# Reshaping a minibinder for an XRE family regulator

The target is an XRE family transcriptional regulator from Burkholderiaceae, or possibly one domain of it.

Target sequence: MKAVGVVPEELIRQVGMAIAGQRKAAGFTQARVADAIGLEKETVSRIENGVIAPTIHRLGQFAELFSCPLSALLGDYRGGAGEDAGAIAAQIGDLPRDDRRAILRIITDVAAIAREREILRTRVDAAGKREAERERAEIEAAVSAAPRRPRARQKL

Starting binder: SMIEEFAEKAERMKREGSSAEELSALALQVVVYEVRSDLNEKENESLFHIFVFLFRLVRKKEQ

Predicted structure:
Amino acid sequence: MKAVGVVPEELIRQVGMAIAGQRKAAGFTQARVADAIGLEKETVSRIENGVIAPTIHRLGQFAELFSCPLSALLGDYRGGAGEDAGAIAAQIGDLPRDDRRAILRIITDVAAIAREREILRTRVDAAGKREAERERAEIEAAVSAAPRRPRARQKL
Amino acid sequence: SMIEEFAEKAERMKREGSSAEELSALALQVVVYEVRSDLNEKENESLFHIFVFLFRLVRKKEQ
Repeated sequence: MKAVGVVPEELIRQVGMAIAGQRKAAGFTQARVADAIGLEKETVSRIENGVIAPTIHRLGQFAELFSCPLSALLGDYRGGAGEDAGAIAAQIGDLPRDDRRAILRIITDVAAIAREREILRTRVDAAGKREAERERAEIEAAVSAAPRRPRARQKL
Repeated sequence: SMIEEFAEKAERMKREGSSAEELSALALQVVVYEVRSDLNEKENESLFHIFVFLFRLVRKKEQ
């Protein structure tokens, strides 16, 4: 059955790649995932490599284990990171290997900065409100002295 | 078969422009069927494609 114009093998492969990506981002090995949700390691490997499709029930287990939304596993990459990766590959593919590596390093560093900004923004929005209210009076008193860098070690 | 009926209904609902709520209801029926049924690998793959088809349709309508 081909409901969205994507061939069955391509869809299964796309989802498998997304599972592998989320697993790595969450810091899990295939063996740990298998133990956590009751599969064999080989089955997890086959799912990630697009050899077999996961059951829908297992998709929910993956999403919960990786603390990601189901859309992170099933979303259409055409408008997201996958499309951007293709555009990048097209621009740098004819460059020498050393130049491609340098560009990858730059991309990696910029992505890390962007990721940190997003994490910080999310923390401030979700958690900081509760803590900020609790500490408002104390912080105002402490900060009114306009502390510079803490004098961590007297004078360095 | 039930799986063929799911596929036909999903395609019809796409053609008719069914609401996200109606599409989500069908997606839920697909999940319930999968949990309650002993399915072979081919049947499981078919349900997988139907579910992803519905999931993506729901997301398009909620954008």

All structures and outcomes here are computational predictions, untested by experiment.

## The contacts around target Thr55

The first round makes three swaps in the binder: E34R, F53E and F55G. Glu34 hydrogen-bonds to the target's Thr55 and the backbone of Ile56 and His57, Phe53 touches target Val4, and Phe55 covers target Leu70, Ser71 and Leu74. Predicted binding is reduced, so the starting design remains the reference, the best design so far. The variant has no reliable placement, and the swaps cannot be judged separately.

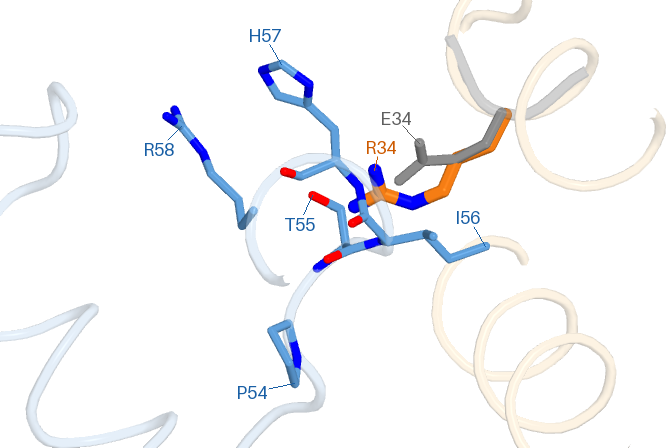
E34R laid onto the earlier pose near target Thr55, Ile56 and His57, with the old side chain gray, the new one orange and target residues blue. Dashes in these pictures mark polar contacts in a single prediction; some don't hold up in repeat predictions, and the text doesn't count them.

Round two pairs N44Q with V52L, lengthening side chains that touch target Thr55 and Leu11, respectively. The pair reduces predicted binding. No dependable pose emerges, though either larger residue might crowd its site.

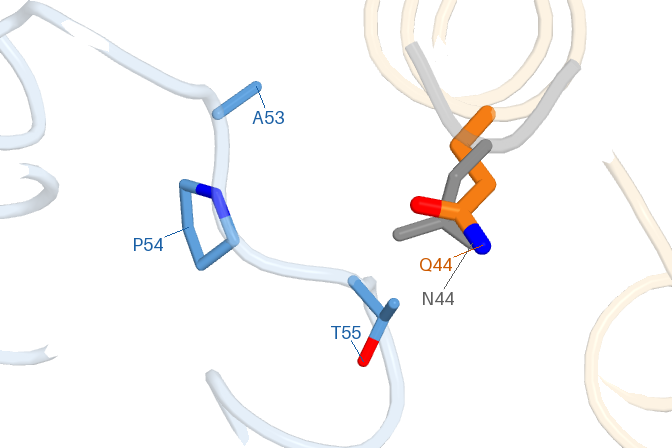
N44Q beside target Ala53, Pro54 and Thr55.

## The edge near target Ile12

Next come L28E and E45K. Binder Leu28 has no lasting target contact, while Glu45 rests on target Ile12. Predicted binding is greatly improved, and this design becomes the reference. Lys45 still touches Ile12 and adds a salt bridge to target Glu9. As the pose shifts, binder Arg56 gains a hydrogen bond to the backbone of target Gly75, and binder His49 loses its bond to target Pro8. Removing a negative charge near Glu9 plausibly helps, though L28E may contribute.

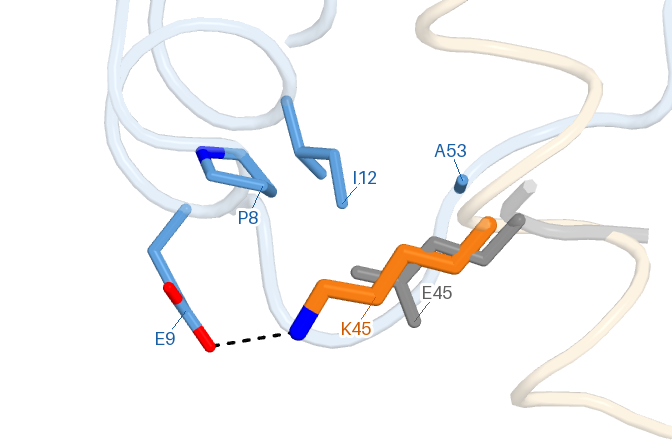
E45K with target Pro8, Glu9 and Ile12.

Round four tries E34S and K45G, trimming the glutamate bonded to the backbone of target Ile56 and His57, and the lysine paired with target Glu9. Predicted binding is essentially unchanged, and the reference stays. Ser34 only grazes target Ile56, and Gly45 target Ala53. Binder Asn44 gains a hydrogen bond to the backbone of target Pro54, and Phe51 reaches target Leu59, perhaps offsetting the losses. The lysine's salt bridge seems dispensable here.

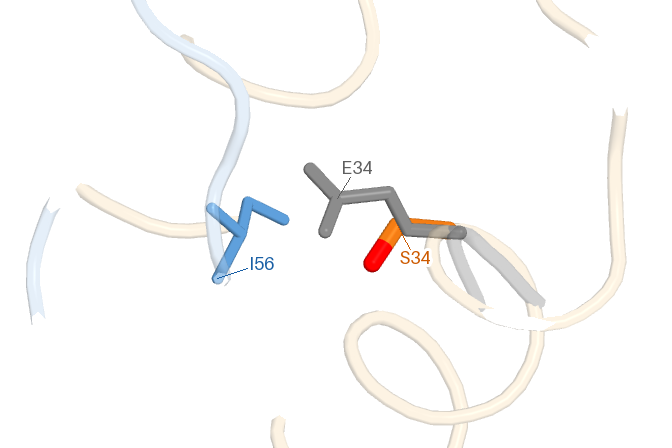
E34S near target Ile56, with the old binder laid onto the new pose.

## The hydrophobic center

E8S and F48Y follow. Binder Glu8 has no regular partner on the target, whereas Phe48 nestles among target Leu11, Ile12, Val15, Ala53, Pro54 and Leu59. Predicted binding is sharply reduced, and the binder cannot be placed with confidence. Burying a hydroxyl in this oily pocket is a likely cost, although E8S is not ruled out.

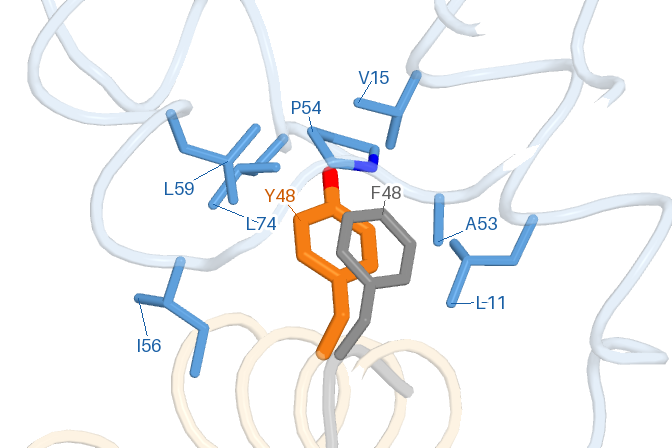
F48Y laid onto the earlier pose among target Leu11, Val15, Pro54 and Leu59.

Round six makes only F51H, at a ring lying against target Ile56, Leu70 and Leu74. The result is a large reduction in predicted binding, with no trustworthy pose. Histidine is probably too small and polar for these aliphatic neighbors.

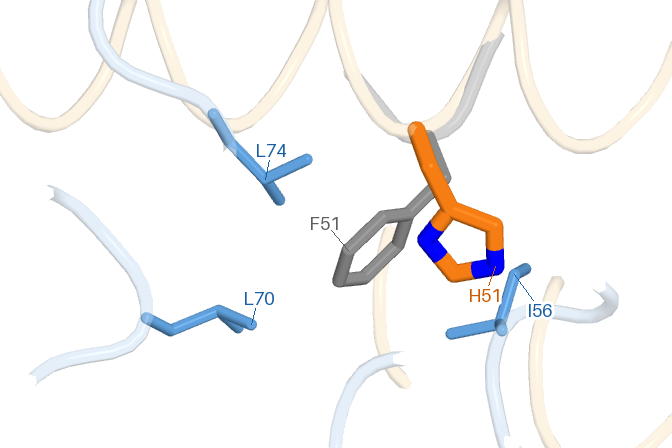
F51H laid onto the earlier pose beside target Ile56, Leu70 and Leu74.

In round seven, E34D shortens the side chain bonded to the backbone of target Ile56 and His57, while F48Y alters the ring between target Leu11 and Leu59. Predicted binding is strongly reduced. Asp34 keeps its hydrogen bond to His57 but not Ile56, and Tyr48 stays in the pocket but loses target Ile12. Both tyrosine variants thus suggest a preference for phenylalanine, though neither isolates the swap.

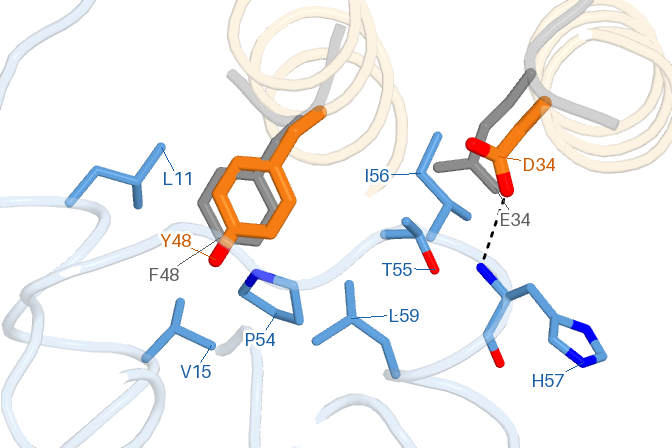
F48Y and E34D with target Leu11, Val15, Ile56, His57 and Leu59.

Round eight tests H49F, where the reference's histidine touches only target Leu11. This improves predicted binding, and the swap is carried forward. Phe49 spreads across target Pro8, Leu11 and Ile12. With the histidine's hydrogen bond already gone, a larger nonpolar ring likely suits this patch better.

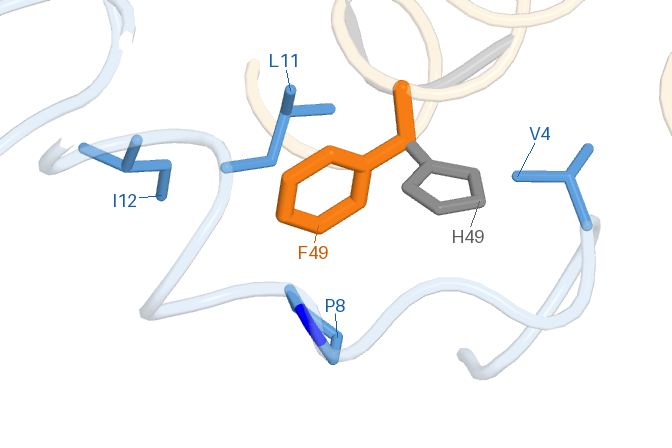
H49F near target Pro8, Leu11 and Ile12, with the old binder laid onto the new pose.

## The binder's loop and the end of its third helix

D38E lengthens a binder loop residue that only brushes target Arg153 and Lys155. Predicted binding is greatly reduced, and no clear pose remains. Since the charge is preserved, such faint contacts do not explain the result.

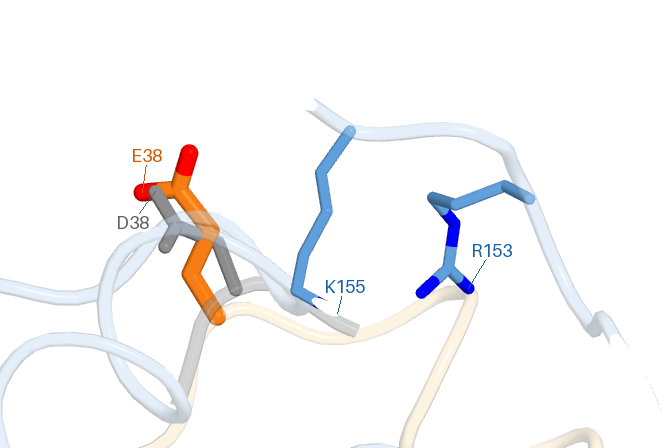
D38E with target Arg153 and Lys155.

Round ten makes E62L near the binder's C-terminus, where the glutamate has no consistent target contact. Predicted binding is much reduced. Leu62 finds no partner either, but the pose shifts and binder Glu11 loses its hold on target Ala3 and Val4. The effect appears indirect.

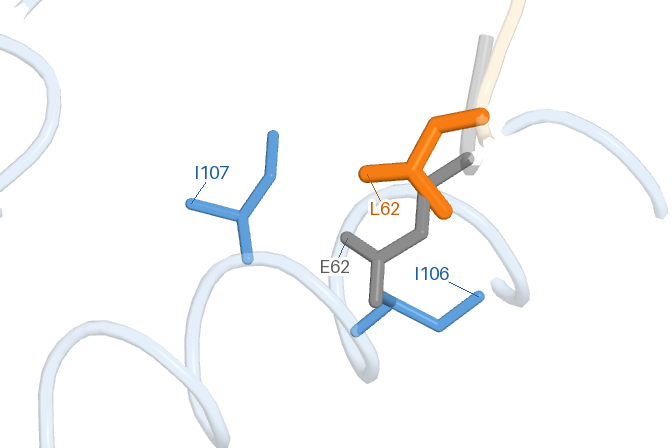
E62L with target Ile106 and Ile107, the old binder laid onto the new pose.

E28M, D38G and R56M arrive together. Binder Glu28 skims target Ala142, and Asp38 skims target Arg153 and Lys155, while Arg56 hydrogen-bonds to the target's Gln14 and the backbone of Leu74 and Gly75. The combination sharply reduces predicted binding. In a shifted pose, Met28 and Gly38 make no lasting contact, and Met56 simply leans on Leu74. Losing arginine's hydrogen bonds may matter, as may a more flexible loop.

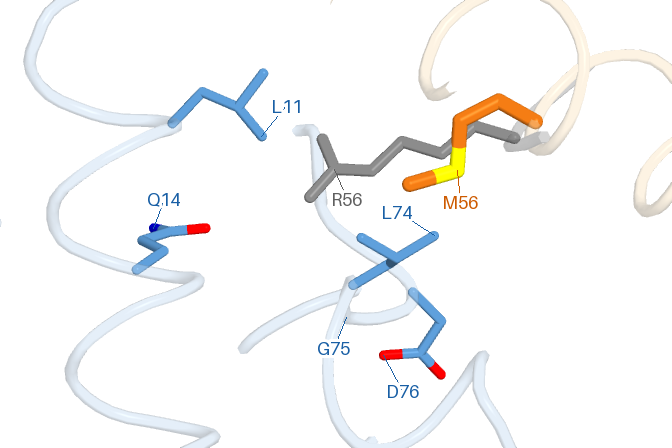
R56M beside target Gln14, Leu74, Gly75 and Asp76.

Round twelve combines D38W, S46W and R56M, replacing the same loop aspartate and hydrogen-bonding arginine, plus a serine that grazes target Met1. Again predicted binding is greatly reduced. Without a credible pose, the added bulk and the missing arginine both remain possible causes.

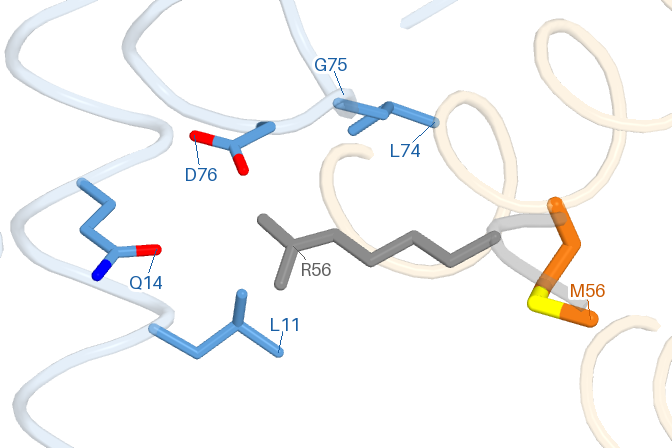
R56M laid onto the earlier pose near target Gln14, Leu74 and Gly75.

## The surface around target Ile56

Round thirteen introduces V31W, E34H and F51V. Binder Val31 touches target Val143, Glu34 supplements its backbone bonds with a salt bridge to target Arg149, and Phe51 covers target Ile56, Leu70 and Leu74. A large reduction in predicted binding follows, and the pose is uncertain. Crowding, lost polar bonds or an underfilled hydrophobic site could each contribute.

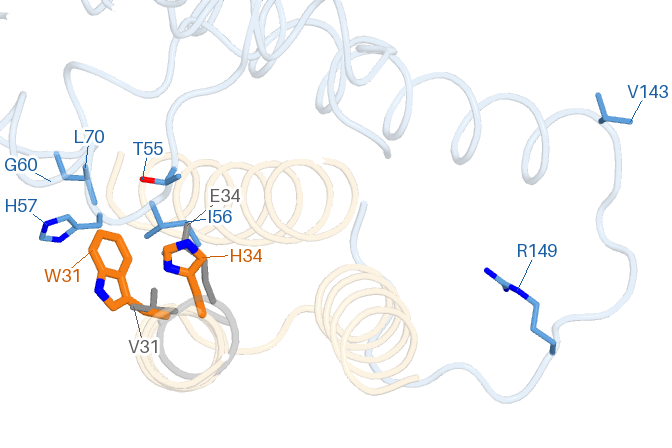
E34H and V31W with target Ile56, His57, Val143 and Arg149.

N44D and F51I change the asparagine on target Thr55 and that same aromatic ring. Predicted binding is heavily reduced, with no settled placement. Isoleucine is nonpolar but may lack the ring's reach, and the new charge could also be costly.

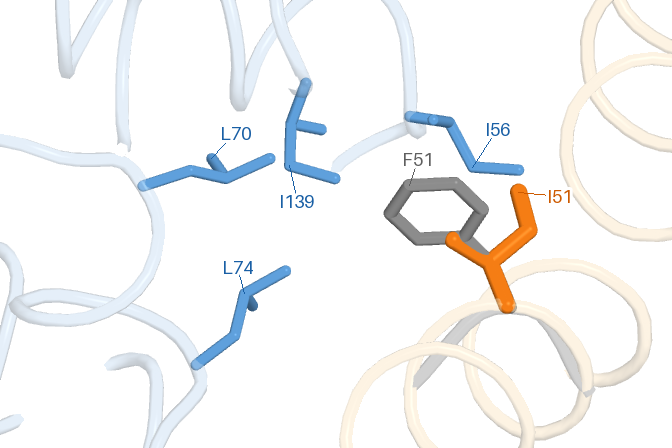
F51I laid onto the earlier pose by target Ile56, Leu70 and Leu74.

## Along the binder's second and third helices

Round fifteen tests K45F alone, replacing the lysine that contacts target Glu9 and Ile12. Predicted binding is greatly reduced. The binder adopts a different pose in which Phe45 has no stable target contact. Because glycine was tolerated here alongside E34S, the bulky ring is a likelier cause than the missing charge.

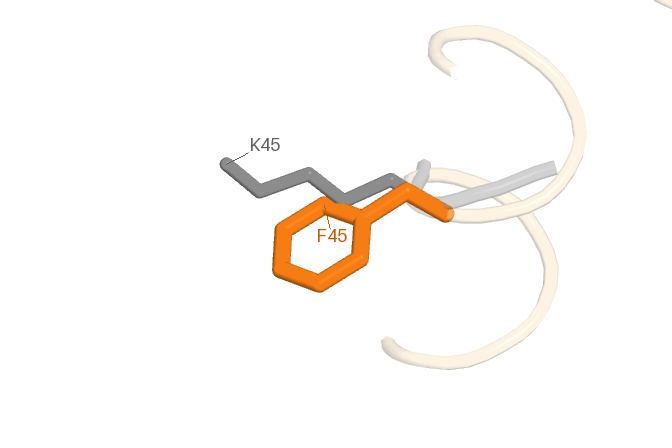
K45F with the old binder laid onto the new pose and no target residue near enough to draw.

S37Q and F51V alter a loop serine with no regular target partner and the ring on target Ile56, Leu70 and Leu74. Together they strongly reduce predicted binding, leaving no reliable pose. Valine probably underfills the site, which fits the other Phe51 variants, though S37Q may share responsibility.

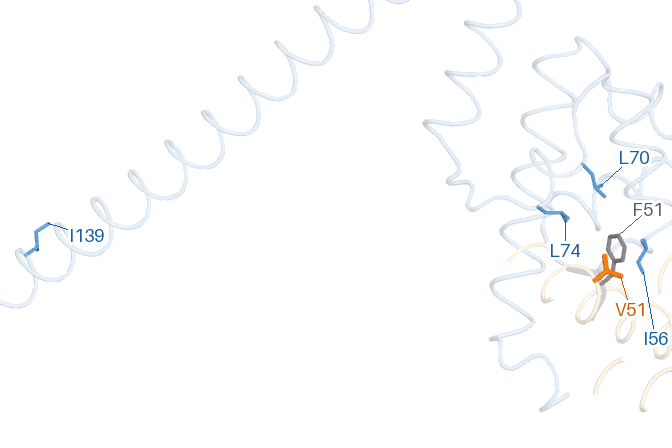
F51V with target Ile56, Leu70, Leu74 and Ile139.

Round seventeen brings V35Y, N44F and R59M. Binder Val35 touches target Ala146 and Pro147, Asn44 touches target Thr55, and Arg59 touches target Ser71. Predicted binding is improved, and all three swaps enter the reference. Tyr35 makes no persistent contact, Phe44 rests on Thr55, and Met59 spans target Ser71 and Gly75. Added nonpolar packing may outweigh the losses, including the salt bridge from binder Lys45 to target Glu9, but no single swap can take the credit.

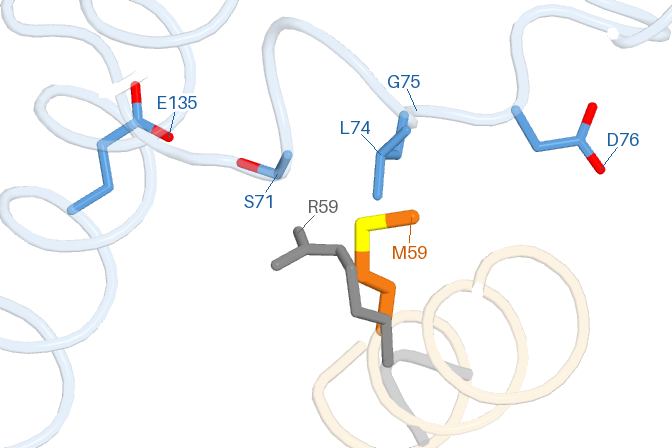
R59M beside target Ser71, Leu74 and Gly75.

## The whole interface

The best design carries L28E, V35Y, N44F, E45K, H49F and R59M. Its predicted binding is greatly improved over the start, and its interface is modelled with confidence.

Final binder: SMIEEFAEKAERMKREGSSAEELSALAEQVVVYEYRSDLNEKEFKSLFFIFVFLFRLVMKKEQ

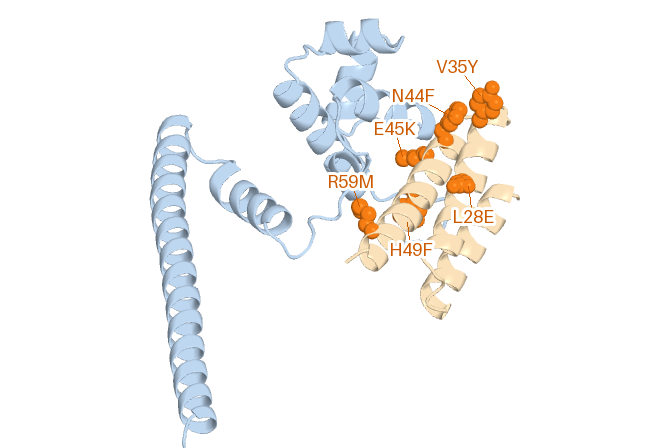
The final complex, with the target pale blue, the binder pale orange and side chains that differ from the start as orange spheres.

The predictions favor a binder helix with an aromatic face. Phe48 fills the pocket between target Leu11 and Leu59, Phe49 covers target Pro8 and Leu11, and Phe51 and Phe55 share target Leu70 and Leu74, with the compact Val52 alongside. Phe49 and Phe51 have the clearest support, from single swaps.

Around this face, the favored design has Glu34 bonding to the backbone of target Ile56 and His57, although serine is tolerated in one combination. Its Arg56 hydrogen-bonds to target Gln14, Leu74 and Gly75 and pairs with target Asp76. At the edges, the predictions favor lysine over glutamate or phenylalanine at binder position 45 and accept nonpolar residues at 44 and 59.

They argue against tyrosine at binder position 48, smaller or polar residues at 51, and methionine at 56, though much of that evidence comes from combined swaps. They also favor keeping binder Asp38 and Glu62, which are sensitive despite having little or no target contact.